The target is the XisI protein from Chloroflexota, with the sequence: MDRIDDYVEVVRHAVADYANATTFQASTFFSQDDEHDIYSVIVVPDLPRPFPARVVVMARIVGENIVIDEDTTDRPLYEALLRRGIPREKIILAYAGEQPPASN

The starting design is an 80-residue minibinder, with the sequence: SEEERRRAFERLRRYFREFARYISRETGMPEEEAYNTLWTTMSLAFPKLSSPSQLDDEEVDELIEELRPRFEELLRRIKQ

Folding the sequences together gives this model.
Amino acid sequence: MDRIDDYVEVVRHAVADYANATTFQASTFFSQDDEHDIYSVIVVPDLPRPFPARVVVMARIVGENIVIDEDTTDRPLYEALLRRGIPREKIILAYAGEQPPASN
Amino acid sequence: SEEERRRAFERLRRYFREFARYISRETGMPEEEAYNTLWTTMSLAFPKLSSPSQLDDEEVDELIEELRPRFEELLRRIKQ
Repeated sequence: MDRIDDYVEVVRHAVADYANATTFQASTFFSQDDEHDIYSVIVVPDLPRPFPARVVVMARIVGENIVIDEDTTDRPLYEALLRRGIPREKIILAYAGEQPPASN
Repeated sequence: SEEERRRAFERLRRYFREFARYISRETGMPEEEAYNTLWTTMSLAFPKLSSPSQLDDEEVDELIEELRPRFEELLRRIKQ
């Protein structure tokens, strides 16, 4: 029986895997906000490079859904979540214009 | 269709990997590091790479033509 609490650990690990990449003159970091259930990976260029840090991938747990706000990666996060057993209908690709189901 | 987009995305990834292998041979940089650097750098420069999985075959073809000179420019900078 699937519950959203069981999905938190799955989402966290799936997002964190994107921070394992080695990049020339840039670093990647996993970041999470426990209060809002937000999990992200950020790329930060080495100094003195003058381009901004960017969100690489971001997922949030909102009610019964997993909302993916950003995915610039070469391997879509939602596919990683599917492989880990999360049903497609619980995943909202906000970066692609999908909207969550209406509440109630 | 979703299958067409998946195939187009695989073509795009293959293009990045092929050039990453070329960078690796020319510079000694590990291939995985070269690949990650290409993807990261181009995603900052090209709006089409903000949602790369949503591109169709035509959009991937157009993007590849735009990427080629940028890949070559990046290689020259790495070799310096």

The site spans several target loops and adjoining strands, which the binder meets mainly through its second helix. Binder M29, E33, N36 and T37 lie along the target loop from A21 to F24, while binder F9, R13, Y35 and W39 surround target D74. Binder T40 rests on target V43, and binder L44 on target F51 and R54. From the loop after helix 2, binder P52 and Q54 reach target T72 and A96. All structures and effects on binding described here are computational predictions, not measurements.

The first design combines F9Y and N36Q, which appear, in the model, to impair binding severely. Beforehand, binder F9 in helix 1 lies against target D74 and P76, and binder N36 in helix 2 touches target A21 and hydrogen-bonds to the T22 backbone. Both substitutions are conservative, adding a hydroxyl and a methylene respectively, yet the binder can no longer be placed reliably. Neither can be singled out, and the starting design is retained.

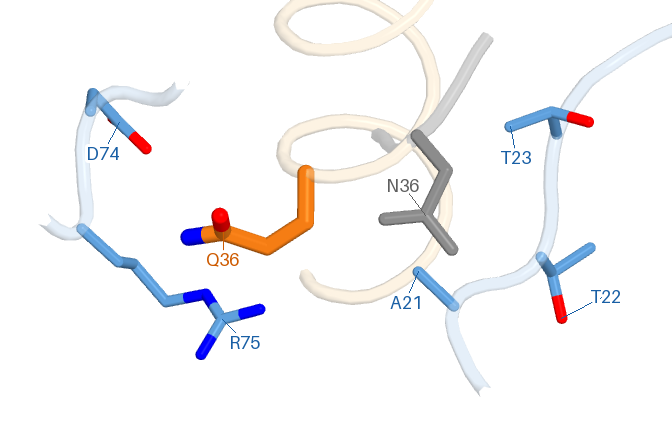
Binder N36Q near target A21, T22 and T23, with the old side chain in gray, the new one in orange and target residues in blue. These views use one predicted model apiece and draw its polar contacts as dashes; the text counts only contacts that most of the models share.

Our model estimates that T41Y, in helix 2, boosts binding greatly. The threonine has no stable contact with the target, whereas the tyrosine packs against target F51 and hydrogen-bonds to the backbone of target F24 and Q25. A long aromatic side chain with a polar tip probably spans a gap that threonine cannot, linking the two target loops. This becomes the best design so far.

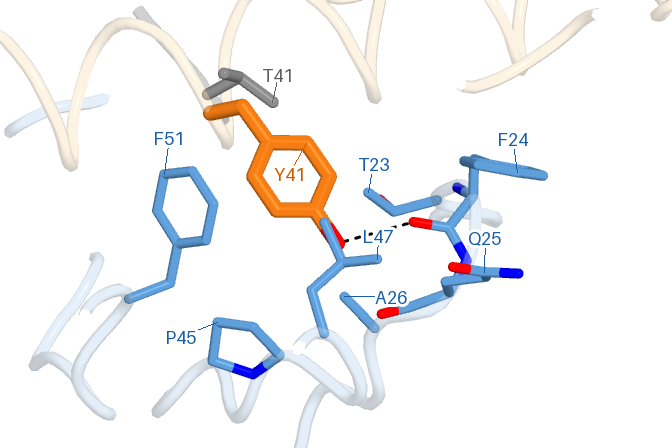
Binder T41Y among target F24, Q25 and F51.

Applied to this binder, L44Q with S51E is predicted to be highly detrimental to binding. Binder L44 had rested on target F51 and R54, and S51, in the binder loop, had grazed target D71 and Y95. A polar amide may suit the F51 surface poorly, and glutamate may be repelled by D71, but the model gives no dependable arrangement in which to check either idea. Both substitutions are dropped.

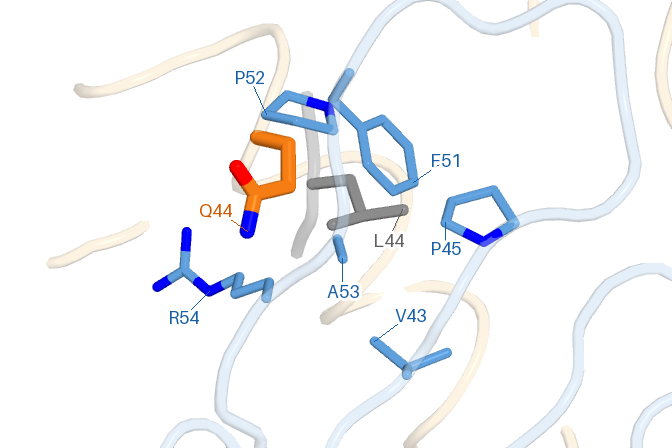
Binder L44Q with target V43, P45, F51 and R54.

The design carrying Y41N and P52N is flagged for a large fall in predicted affinity. Binder N41 only brushes target F51 and lacks the tyrosine's hydrogen bonds, while binder residue 52 moves from target T72 to Y95. The whole binder shifts, bringing its S51 against target T73 and P76 and drawing its F9 off P76. Loss of the aromatic ring is a plausible cause, though the loop substitution may contribute. Y41 and P52 stay.

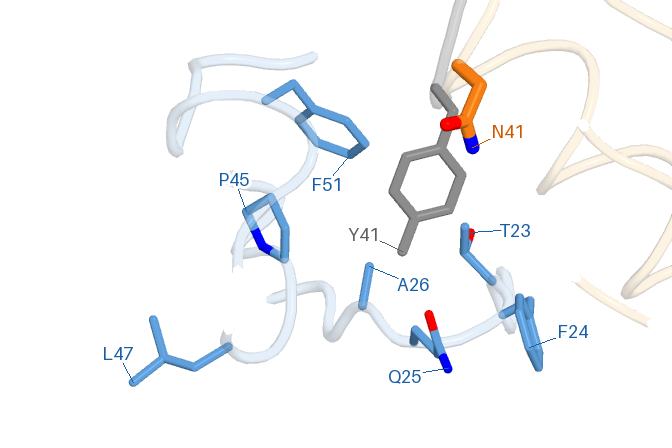
Binder Y41N beside target F24, Q25 and F51.

Given Y41W and L44T, the model expects diminished binding. Binder W41 keeps the contact with target F51 and the hydrogen bond to the F24 backbone, and it adds target P50 but loses the bond to Q25. Binder T44 meets the same target residues as leucine, F51 and R54. The smaller threonine may cover them less well, or the indole may fit less well than the phenol. The T41Y design remains the best so far.

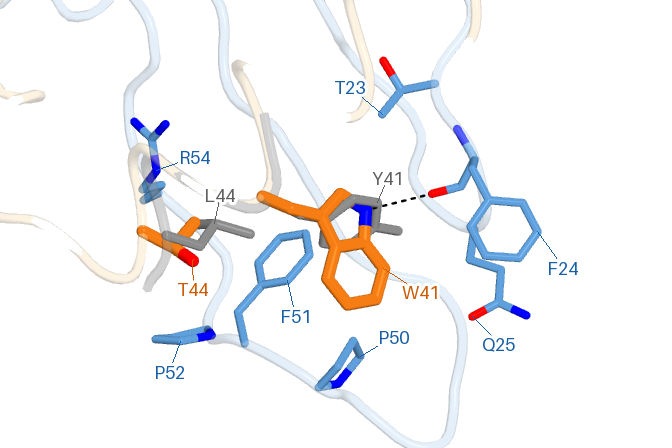
Binder Y41W and L44T with target F24, Q25, P50, F51 and R54.

The S50N and S53F substitutions, both in the binder loop, badly compromise predicted affinity. Binder S50 hydrogen-bonds to target R54, whereas N50 only skims R54 and nearby residues. Binder F53 settles on target P76, which the serine hardly reached, and binder F9 loses its own contact there, suggesting that the rings compete. A new salt bridge between binder R13 and target D74 does not rescue the design, and it is set aside.

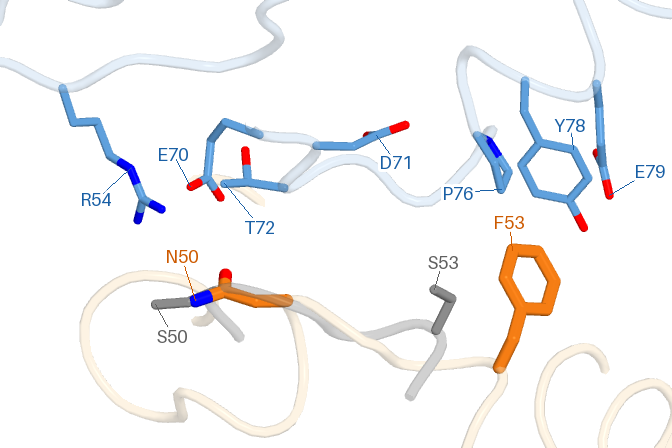
Binder S50N and S53F near target R54, D71, T72 and P76.

Together, E33R and P52K appear to weaken modelled binding sharply. In the best design so far, binder E33 in helix 2 lies against target T22, and binder P52 against target T72. One substitution reverses a charge, and the other replaces a rigid loop residue with a flexible, positive one. The resulting complex is too uncertain for its contacts to explain the loss, and neither is kept.

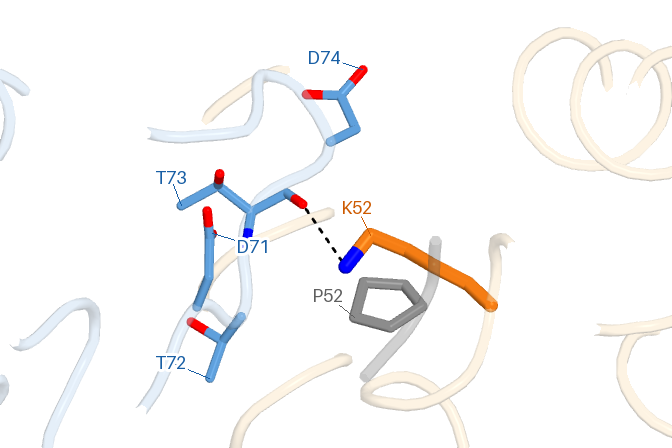
Binder P52K beside target D71, T72, T73 and D74.

Our model estimates that R13K with N36E leaves binding about the same. Binder K13 still lies against target D74 but lacks the arginine's hydrogen bond to its backbone. Binder E36, replacing a now loosely engaged asparagine, touches target A21 and forms a salt bridge with R75, although it also approaches the like-charged D74. Binder W39 and Y41 lose hydrogen bonds to target T72 and F24, respectively. Gains and losses may cancel, and the pair is not adopted.

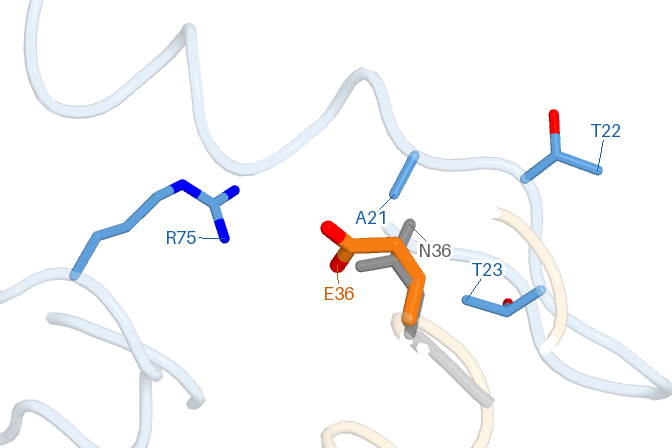
Binder N36E with target A21, T22, T23 and R75.

Applied to the T41Y binder, I23V with S50P is predicted to benefit binding. Binder position 23, in helix 1, has no lasting target contact in either form, and P50 gives up the serine's hydrogen bond to target R54. Elsewhere, binder L44 trades target R54 for the nonpolar V43 and P45, and binder A45 reaches target F51. Proline may stiffen the loop in a shape that favors this packing, but an internal effect of V23 cannot be excluded. Both substitutions join T41Y in the best design so far.

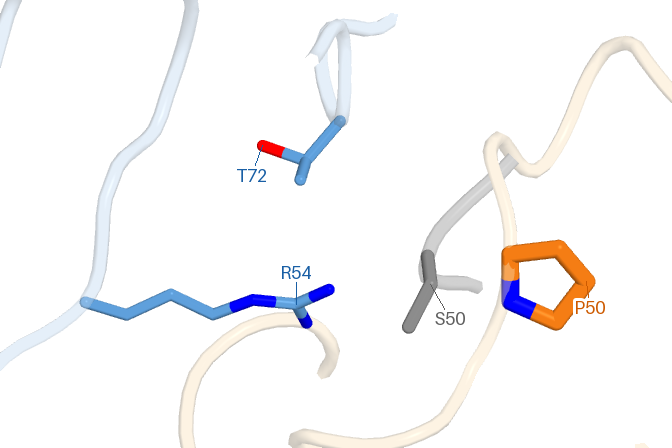
Binder S50P near target R54 and T72.

The combination of R14E and L44A registers a drop in predicted affinity. Binder position 14, in helix 1, makes no regular contact with the target before or after. Binder A44 still touches target F51 but no longer reaches V43 or P45, and binder A45 comes away from F51. The shortened side chain probably leaves this hydrophobic patch underfilled, although the charge reversal could act indirectly. The pair is discarded.

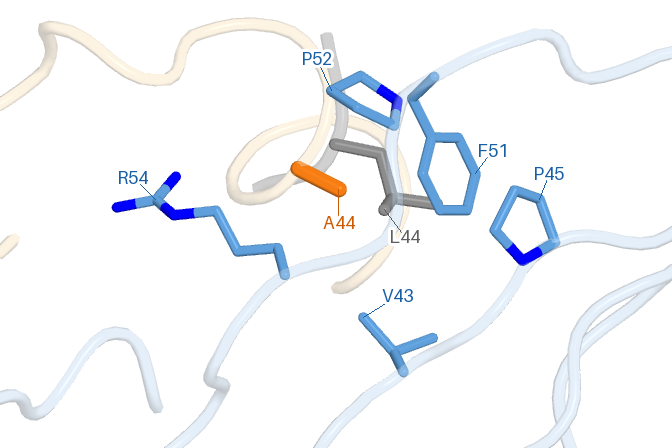
Binder L44A facing target V43, P45 and F51.

Given L44A and L74V, the model expects weaker binding. Binder position 74, in helix 3, has no persistent target contact as leucine or valine. Binder A44 again loses target V43 and P45, and the backbones of binder S43 and F46 lose their hydrogen bonds to target R54. A repeated decline with a different companion points toward L44A without isolating it. Both leucines are retained.

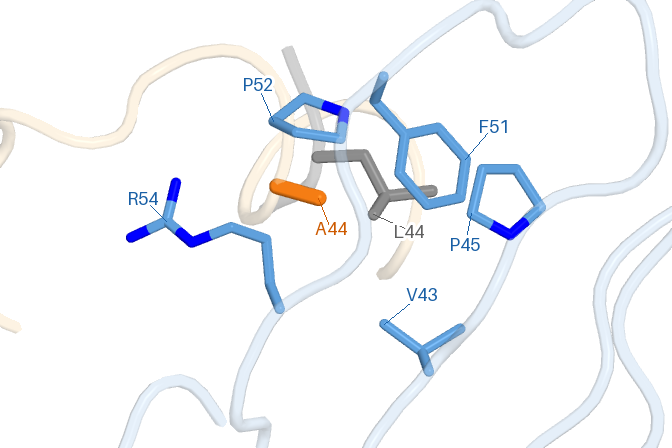
Binder L44A with target V43, P45, F51 and R54.

The M29F substitution, in the loop before helix 2, compromises predicted affinity. Methionine and phenylalanine both lie against target F24, and binder N36 even regains a hydrogen bond to the target T22 backbone, so the contacts do not explain the result. A flexible side chain may simply adapt to F24 better than a rigid ring does. M29 stays.

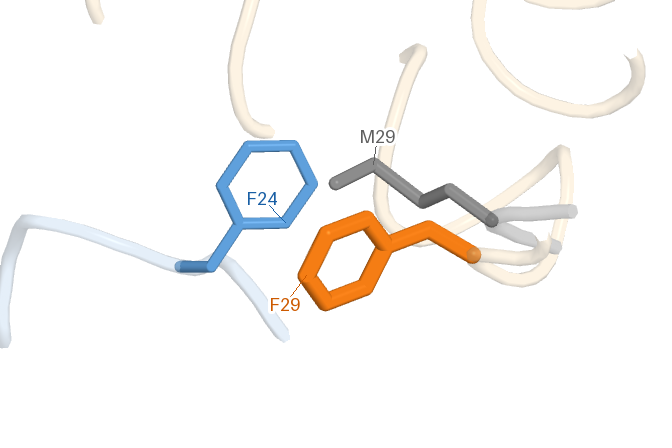
Binder M29F next to target F24.

L44A paired with R77E appears to impair predicted binding severely. Binder A44 once more keeps only target F51 from the leucine's patch. In helix 3, binder R77 had lightly touched target F24, and E77 has no consistent contact. The decline is larger than in the earlier L44A designs, which suggests an added cost from R77E, though so faint a contact hardly accounts for it. Neither is carried forward.

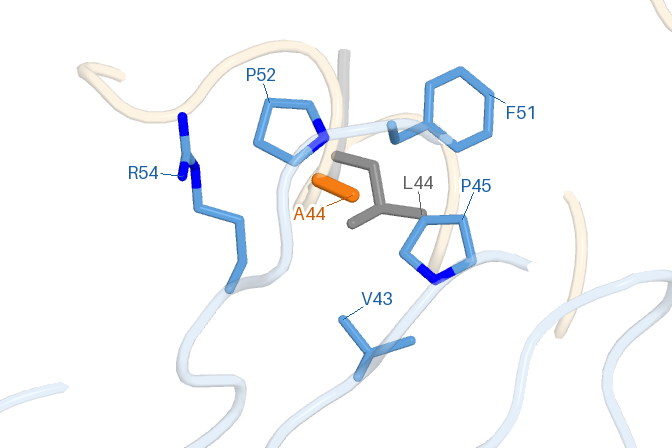
Binder L44A near target V43, P45, F51 and P52.

Our model estimates that A45M with S51K diminishes binding. Binder M45 touches target F51, as the alanine does. Binder K51 keeps target Y95 and gains a salt bridge with E70, but it loses the serine's hydrogen bond to the D71 backbone and brings a positive charge close to R54. Binder L44 also slips off target V43. Repulsion near R54 or crowding by methionine may outweigh the new ion pair, and the best design so far is unchanged.

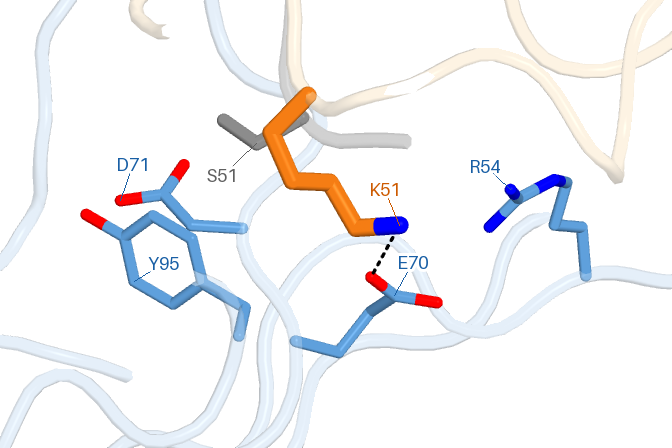
Binder S51K among target R54, E70, D71 and Y95.

Applied together, F9R and T37S are predicted to be strongly detrimental to binding. Binder R9 keeps target P76 and forms a salt bridge with E79, but no longer covers D74. Binder S37 preserves the threonine's packing and hydrogen bond with target F24. Meanwhile, binder W39 loses its hold on target T72 and T73. Disruption around D74 seems the likelier cause, although the missing methyl at position 37 may also matter. Both are rejected.

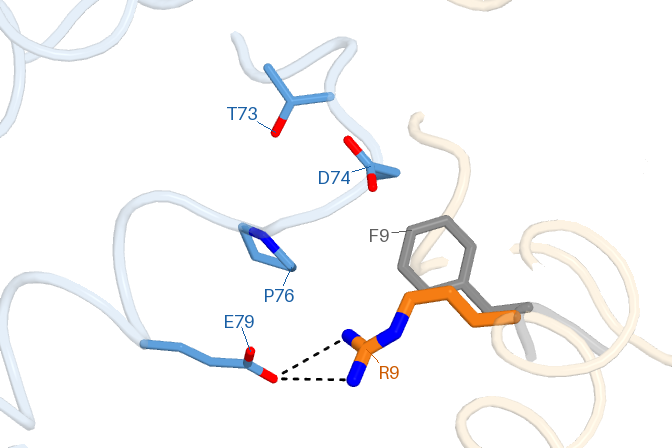
Binder F9R with target T73, D74, P76 and E79.

The design with Y41E and L49S is marked down in predicted affinity. Binder E41 exchanges the ring's contact with target F51 for a salt bridge with target R49, and binder A45 also leaves F51. In the binder loop, S49 loses the leucine's marginal contact with target R54. The ion pair seems a poor replacement for aromatic packing, though L49S may share the cost. Neither substitution is kept.

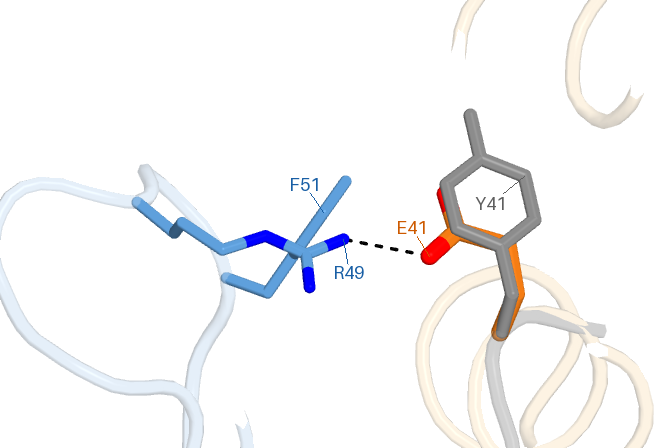
Binder Y41E near target R49 and F51.

The best design overall carries I23V, T41Y and S50P and is predicted, with a confidently modelled interface, to bind far better than the start. Its sequence is: SEEERRRAFERLRRYFREFARYVSRETGMPEEEAYNTLWTYMSLAFPKLPSPSQLDDEEVDELIEELRPRFEELLRRIKQ

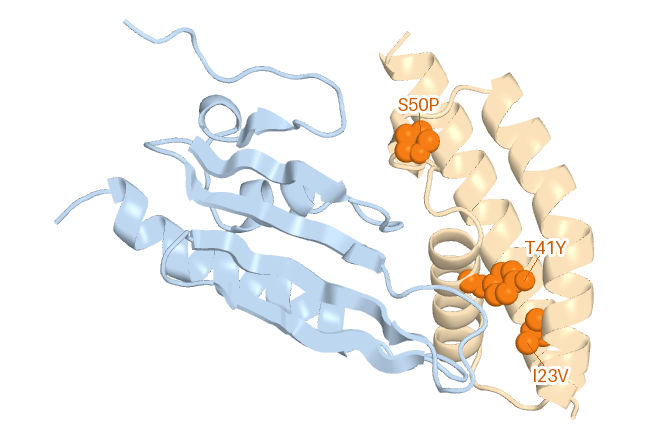
The final complex, with the target in pale blue, the binder in pale orange and side chains that differ from the start as orange spheres.

The predictions favor a binder whose second helix covers the nonpolar surface formed by target V43, P45 and F51. Tyrosine at binder position 41 has the clearest support, and its packing against F51 persists in the final design even though its hydrogen bonds do not. Leucine at 44 spans the patch, with a small alanine beside it at 45. In the following binder loop, P50 is favored in company with V23, S51 hydrogen-bonds to the target D71 backbone, and P52 rests on target T72. Target R54 is held by the backbone of binder S43, F46 and P47.

On either side, the favored design keeps binder M29 and T37 against target F24, and the aromatic F9, Y35 and W39, together with R13, around target D74. The predictions disfavor phenylalanine at binder position 29 and, on the evidence of paired substitutions, small or polar residues at 44 and replacement of Y41. Designs that gain a salt bridge at binder position 9, 41 or 51 while giving up packing or a backbone hydrogen bond all fare worse, so the predictions favor preserving close fit over adding charge.